# Designing a minibinder against Lentzea YjbR

The target was the YjbR protein from Lentzea, or possibly one domain of it.

Target sequence: MTGTRKDDGRAPEWLHRLARERTRYEEQLGWPAWIVVGQRCLCMRTPGAVVVEQDVALRVVEAVPACGPALHRFDGNWVFLTSTAHVPEGNVRQGVTMLAWPVVELPDTEHSPRWAVAPAAHRPLPTAADVLAAIDLVRGAAAA

The starting binder had 63 residues: MSIDAIISPDMSEEDKELFVRLFRANGIPADLEEDILFKNPEILFSWDPDTDKIEIKEVFRDD

This is the structural model for those sequences.
């Protein structure tokens, strides 16, 4: 696709696309996202998140399906979005980091493969405590 | 309806020139255009996709 030949006062199509996707996140999920131009992406601040490595995260989702949504991160960890911040923040278990009010990059669409567990309009975000408890459950079962 | 957006310091040269033109069409000062091209500032702005109107909310400079 070649660039537009319209007046210089018009925003590029990719910015309009992000605006539409931002609106979908807000209307369908109630998520207040904003646009980061330099990265051509959407961002959102959530009350909390739980970062855990993929092998554990897969077991969590299998055992406790209510623990979504979650994003893939470039380091092989998953980021579960939560409705609450955990206190204390930080590395609370080996390989488990609790974040309070993090900024997360949203994929352009809720159907993106960057969602390890896709969000759904009818499914509330779990609490940070619920996700941590699910992690403890699957690790306790494996240790047994 | 206006959307908040932010320019990050890692914007590509192509996108820098694009946003300089867009800001210029909205009457944004020439000093800010030079900052975008040469200093990579962080800029918070609002944008109305229906009218393409832009309003600068804040410019964060590190000098």

The site on the target comprised a helical stretch from W14 to T23, the loop before it (D7 to P12), and a strand and turn from W34 to R40. All structures and binding effects described here were computer predictions, not measurements.

Each mutant was built from the current lead, initially the starting binder, and ranked against it. Mutated positions always belong to the binder.

## I to V at position 6, D to Q at position 15, L to Q at position 22

This mutant ranked lower and could not be placed reliably on the target. In the lead, I6 paired its backbone with target I35 and V37, D15 formed a salt bridge with target R40, and L22 lay against target G9, R10 and A11. Losing either the charge or the nonpolar packing could have hurt.

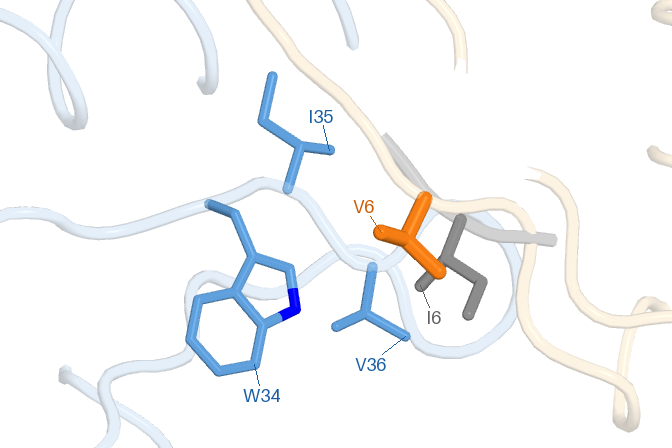
I to V at position 6 near target W34, I35 and V36, with the old side chain gray, the new one orange and target residues blue. These views use one predicted model apiece and draw its polar contacts as dashes; the text goes by what most predictions agree on, which may be fewer bonds.

## I to V at position 3, S to F at position 8

The ranking held about level, so the lead stayed. On the first strand, the shorter V3 still met target A19 and R22 but no longer reached I35. In the following loop, F8 settled against target V36, which serine had only grazed. A small loss and gain may have cancelled.

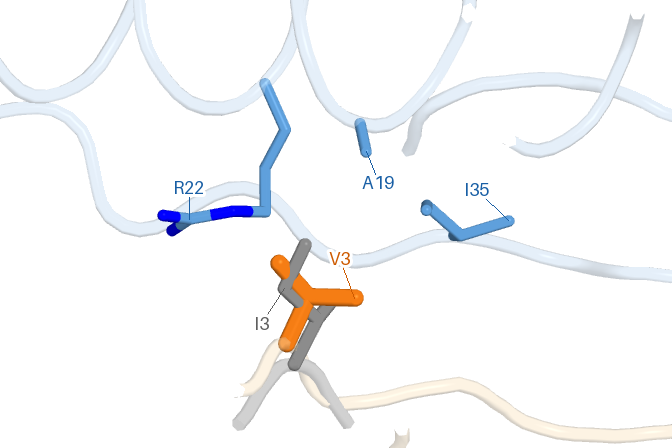
I to V at position 3, with target A19, R22 and I35.

## L to I at position 22, D to Y at position 52

The pair ranked lower, with no dependable binding geometry. Both residues had faced the same target loop, L22 from the first helix and D52 from the third strand, where it hydrogen-bonded to the backbone of target A11. Isoleucine's branching or tyrosine's bulk may have fitted poorly there.

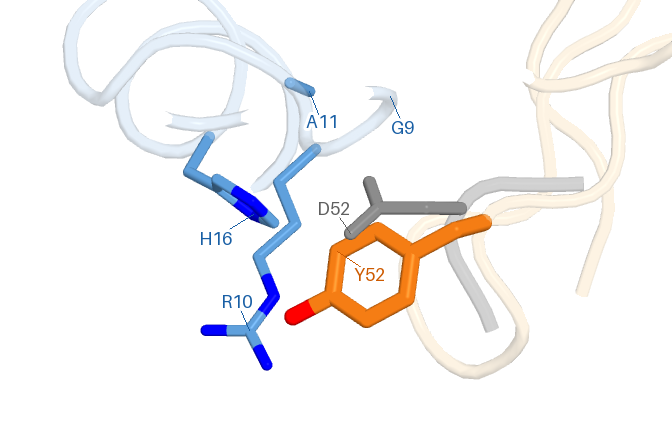
D to Y at position 52, with target G9, R10, A11 and H16.

## I to A at position 6, D to Q at position 10, M to Q at position 11

These mutations also ranked lower, and the complex became uncertain. I6 had rested on target V36, while the loop residue M11 touched target G38 and D10 only skimmed it. Removing two nonpolar side chains may have loosened this edge of the interface.

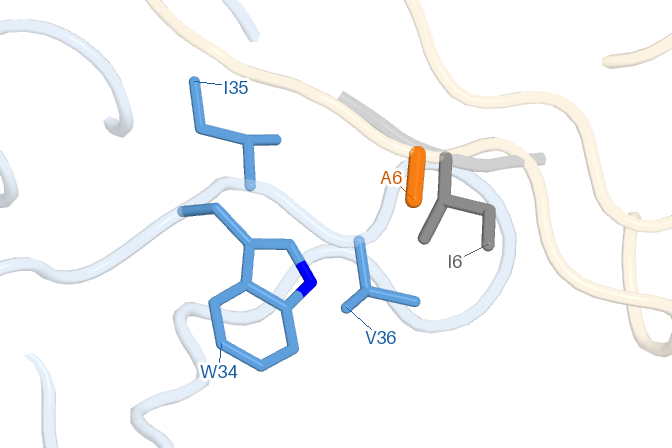
I to A at position 6, with target W34, I35 and V36.

## D to S at position 15, L to N at position 22, P to L at position 49

No clear placement emerged, and the mutant ranked lower. Serine could not replace D15's charge opposite target R40, and asparagine put a polar group where L22 had covered the target loop. P49 had made only glancing contact with target H16 and A19.

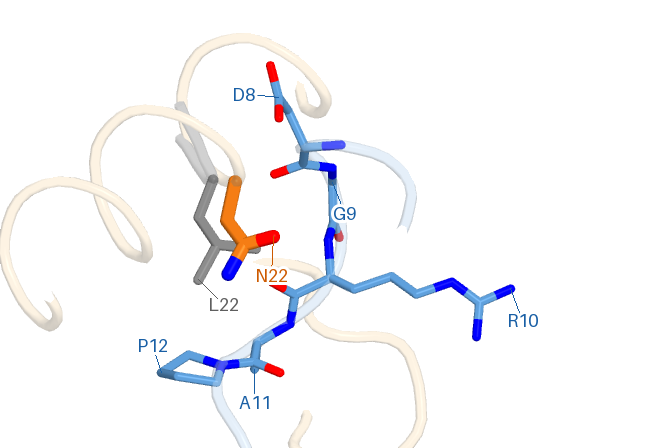
L to N at position 22, laid onto the earlier design's pose, with target D8 to P12.

## D to S at position 15, L to Y at position 22

Again the result ranked lower, with its position on the target unresolved. The acid facing target R40 was gone, and a broad ring replaced leucine beside target G9 to A11. Every mutant lacking D15 so far had also changed L22, so their effects could not be separated.

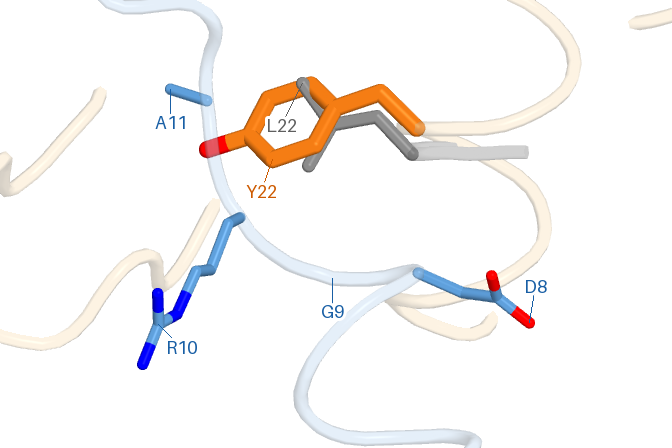
L to Y at position 22, with target D8 to A11.

## I to A at position 6, F to L at position 19

This mutant ranked about the same and was not kept. A6 lost the packing on target V36 but retained its backbone hydrogen bonds to I35 and V37, which need no particular side chain. In the first helix, L19 still reached target V37 but not W14 or L15. Elsewhere, binder I7 left target V37 and binder P49 met target A19. Smaller nonpolar residues were tolerated here.

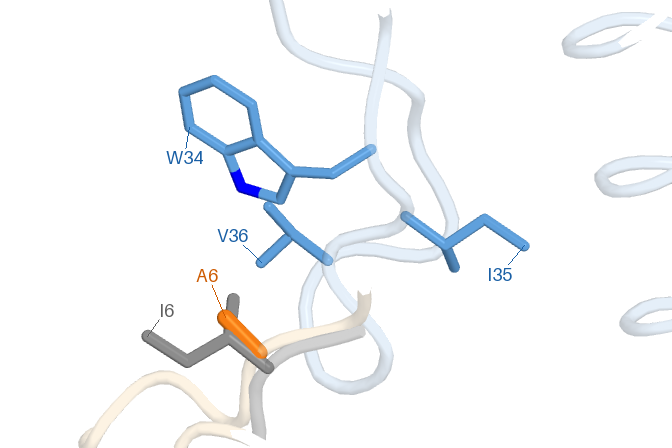
I to A at position 6, with target W34, I35 and V36.

## I to H at position 3, M to S at position 11, L to M at position 22

This combination ranked far higher and became the current lead. H3 kept the packing on target A19 and R22, gave up I35, and added a hydrogen bond to R22. M22 stayed on target G9 and A11, though not R10, while S11 had no lasting contact. Binder M1 now touched target T23, but binder W47 lost target A19 and D52 lost its hydrogen bond.

Histidine's ability to both pack and hydrogen-bond may have helped, as may methionine's flexible fit to the loop. Neither was tested alone.

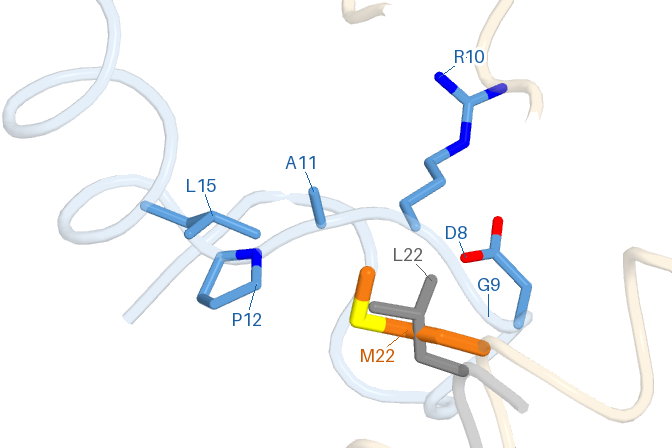
L to M at position 22, with target D8 to P12 and L15.

## D to M at position 4, R to P at position 21, A to V at position 25

The mutant ranked far lower, which its contacts did not explain. M4 preserved the backbone bond to target I35, P21 was as peripheral as arginine had been, and V25 gained packing on target G9. Proline lacks the amide hydrogen that a helix needs, so it may have destabilized the binder's first helix.

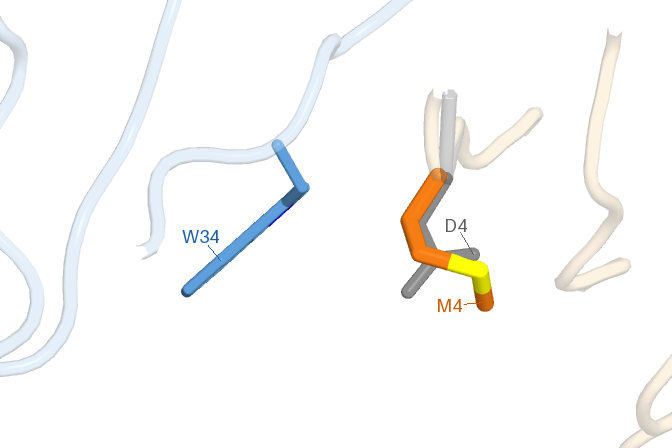
D to M at position 4, with target W34.

## M to W at position 1, A to S at position 5

A large drop in rank came with an unreliable model of the complex. The terminal M1 had lain on target T23, and A5 on the first strand against target I35. Tryptophan may have been too bulky, or serine too polar for its hydrophobic neighbour.

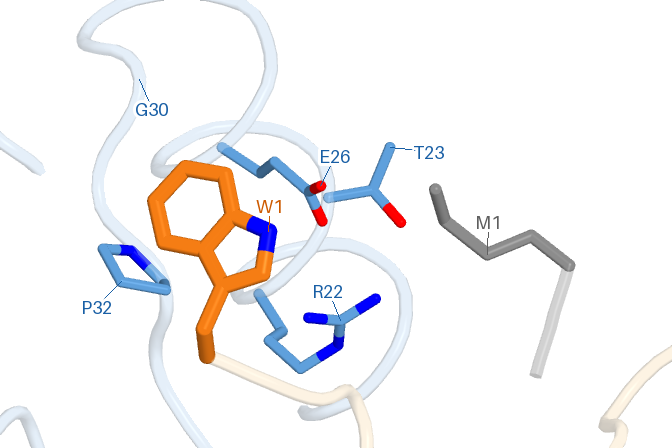
M to W at position 1, laid onto the earlier design's pose, with target R22, T23, E26, G30 and P32.

## H to Y at position 3, D to Y at position 4, L to S at position 18

These mutations ranked far lower and left the binding mode in doubt. Two large rings entered the first strand, replacing H3 beside target R22 and D4 opposite target I35. In the helix, serine removed the leucine that had covered target P12. Crowding and lost packing were both plausible causes.

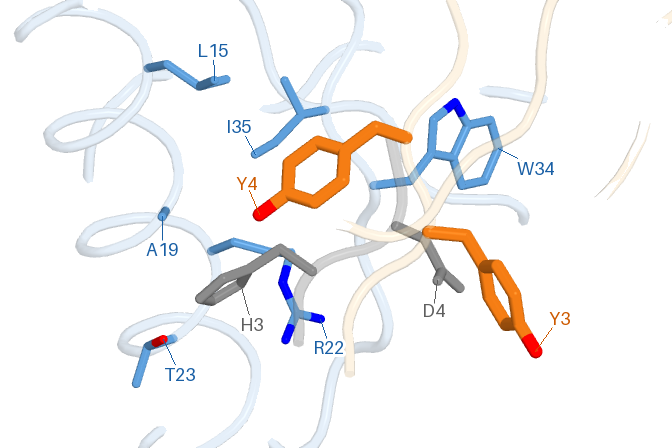
H to Y at position 3 and D to Y at position 4, laid onto the earlier design's pose, with target A19, R22, W34 and I35.

## H to F at position 3, I to V at position 6

The pair fell far lower in rank, without a trustworthy placement. Phenylalanine could not reproduce H3's hydrogen bond to target R22, and valine shortened a side chain that lay on target W34 in this lead. Since even alanine had been tolerated at position 6 earlier, position 3 seemed the likelier cause.

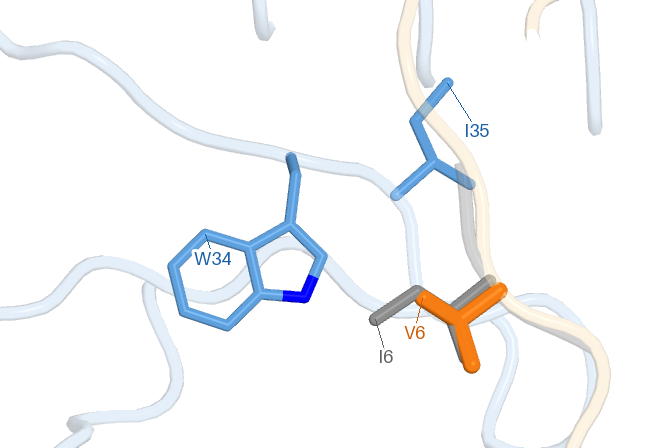
I to V at position 6, with target W34 and I35.

## A to V at position 5, I to V at position 6

This mutant ranked higher and took over as the current lead. V5 packed on target I35 as alanine had, and V6 kept both the contact with target W34 and the backbone pairing. Binder F45 lost touch with target V37. Valine favors strands and offers more nonpolar surface than alanine, which may explain the gain. The result also strengthened the suspicion against F3 in the previous mutant.

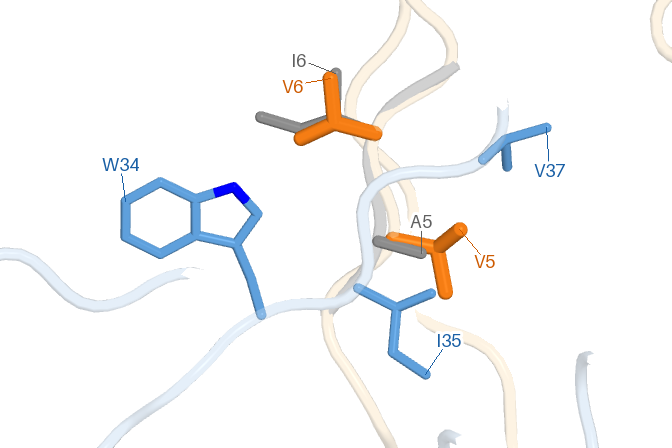
A to V at position 5 and I to V at position 6, with target W34, I35 and V37.

## D to E at position 15, F to N at position 19

Together these ranked far lower. E15 kept its charge but lost the salt bridge to target R40, lying on V37 and G38 instead. N19 only brushed target V37, abandoning the hydrophobic patch that phenylalanine had covered across W14, L15 and V37. Binder L18 and M22 picked up target W14 and L15, respectively, but apparently could not compensate.

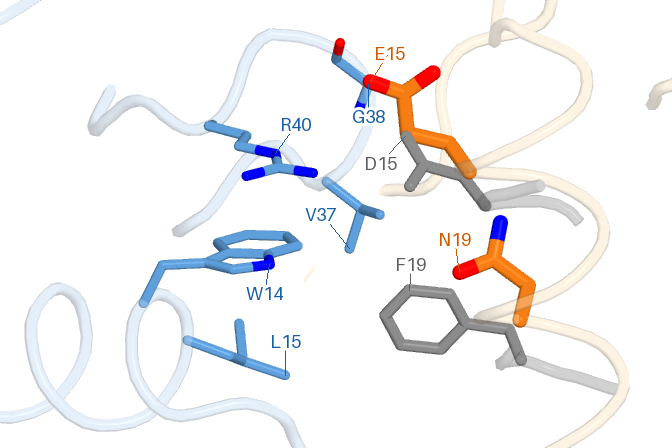
D to E at position 15 and F to N at position 19, with target W14, L15, V37, G38 and R40.

## L to E at position 18, W to F at position 47

The rank was far lower, although contacts were preserved. E18 still touched target P12, and F47 on the second strand still met target A11, L15 and H16, adding A19. Burying a charge against proline may have been costly, or the smaller ring may have filled the space less well.

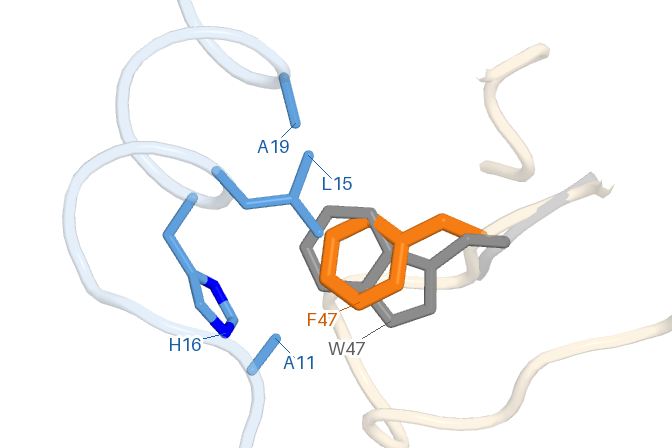
W to F at position 47, with target A11, L15, H16 and A19.

## D to H at position 4, F to I at position 19, R to W at position 24

This mutant ranked lower. H4 kept the backbone bond to target I35, and position 24 made no stable contact before or after. I19 held target V37 but lost W14 and L15, and binder I7 slipped off V37. Leucine at position 19 had lost the same contacts in a mutant that held its rank, so those losses alone did not explain the drop.

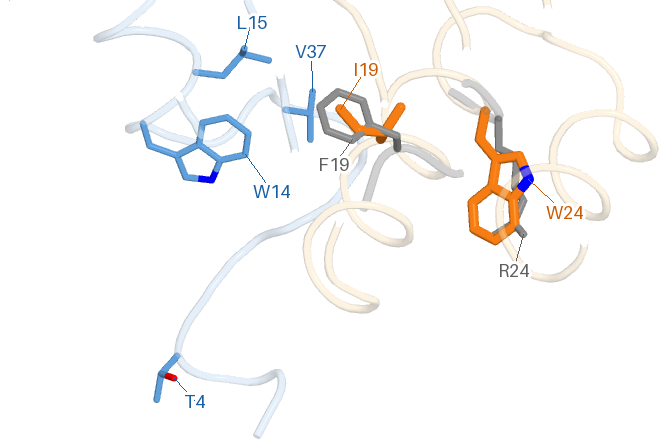
F to I at position 19 and R to W at position 24, with target T4, W14, L15 and V37.

## I to L at position 7, E to G at position 34

The pair ranked higher and became the current lead. L7, on the first strand, packed on target V37 just as isoleucine had. Position 34, in the binder's second helix, had no persistent target contact in either form. A subtler fit or an effect on the binder's fold was possible, but the contacts did not account for the gain.

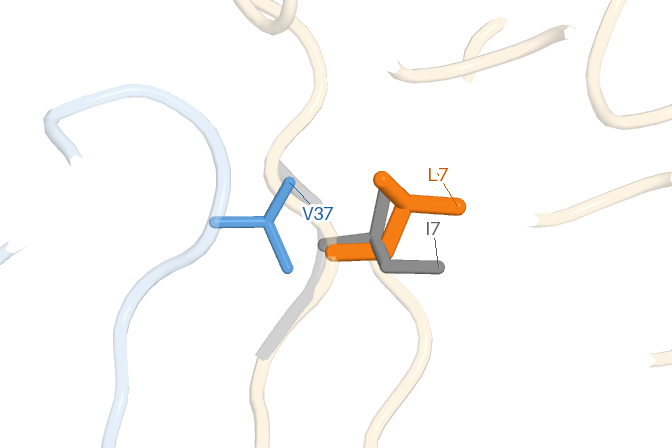
I to L at position 7, with target V37.

## D to M at position 4, V to I at position 6

The ranking was essentially unchanged, and the lead was retained. M4 and I6 kept the backbone pairing, and I6 still lay on target W34. This tolerance suggested that the earlier drop involving M4 had come from P21 or V25.

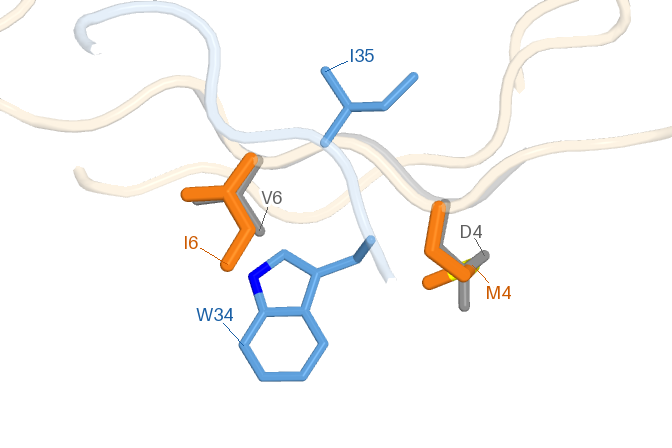
V to I at position 6 and D to M at position 4, with target W34 and I35.

## The final design and what the target wants

The best design carried H3, V5, V6, L7, S11, M22 and G34. It ranked far higher than the start, and its interface was predicted with confidence.

Final sequence: MSHDVVLSPDSSEEDKELFVRMFRANGIPADLEGDILFKNPEILFSWDPDTDKIEIKEVFRDD

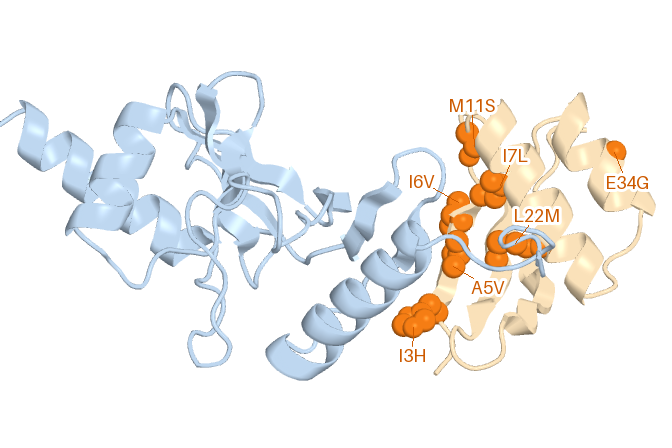
The final complex, with the target pale blue, the binder pale orange and side chains that differ from the start as orange spheres.

The predictions favored a binder strand paired through positions 4 and 6 with the backbone of target I35 and V37. Both positions tolerated some variation, and the best design presented aliphatic side chains at 5, 6 and 7 to target I35, W34 and V37. Histidine was favored at position 3, packing and hydrogen-bonding against target R22, with M1 nearby on target T23.

On the binder's helix, they favored aspartate at 15 for target R40, leucine at 18 for P12, phenylalanine at 19 for W14, L15 and V37, and methionine at 22 for G9 to A11. Binder W47 covered target A11, L15, H16 and A19, and binder D10 added a hydrogen bond to target Q39.

The predictions argued against phenylalanine or tyrosine at 3, replacing D15, polar residues at 5, 18, 19 or 22, proline within the first helix, and shrinking W47. Because every mutant combined mutations, these preferences remained inferences about predicted binding.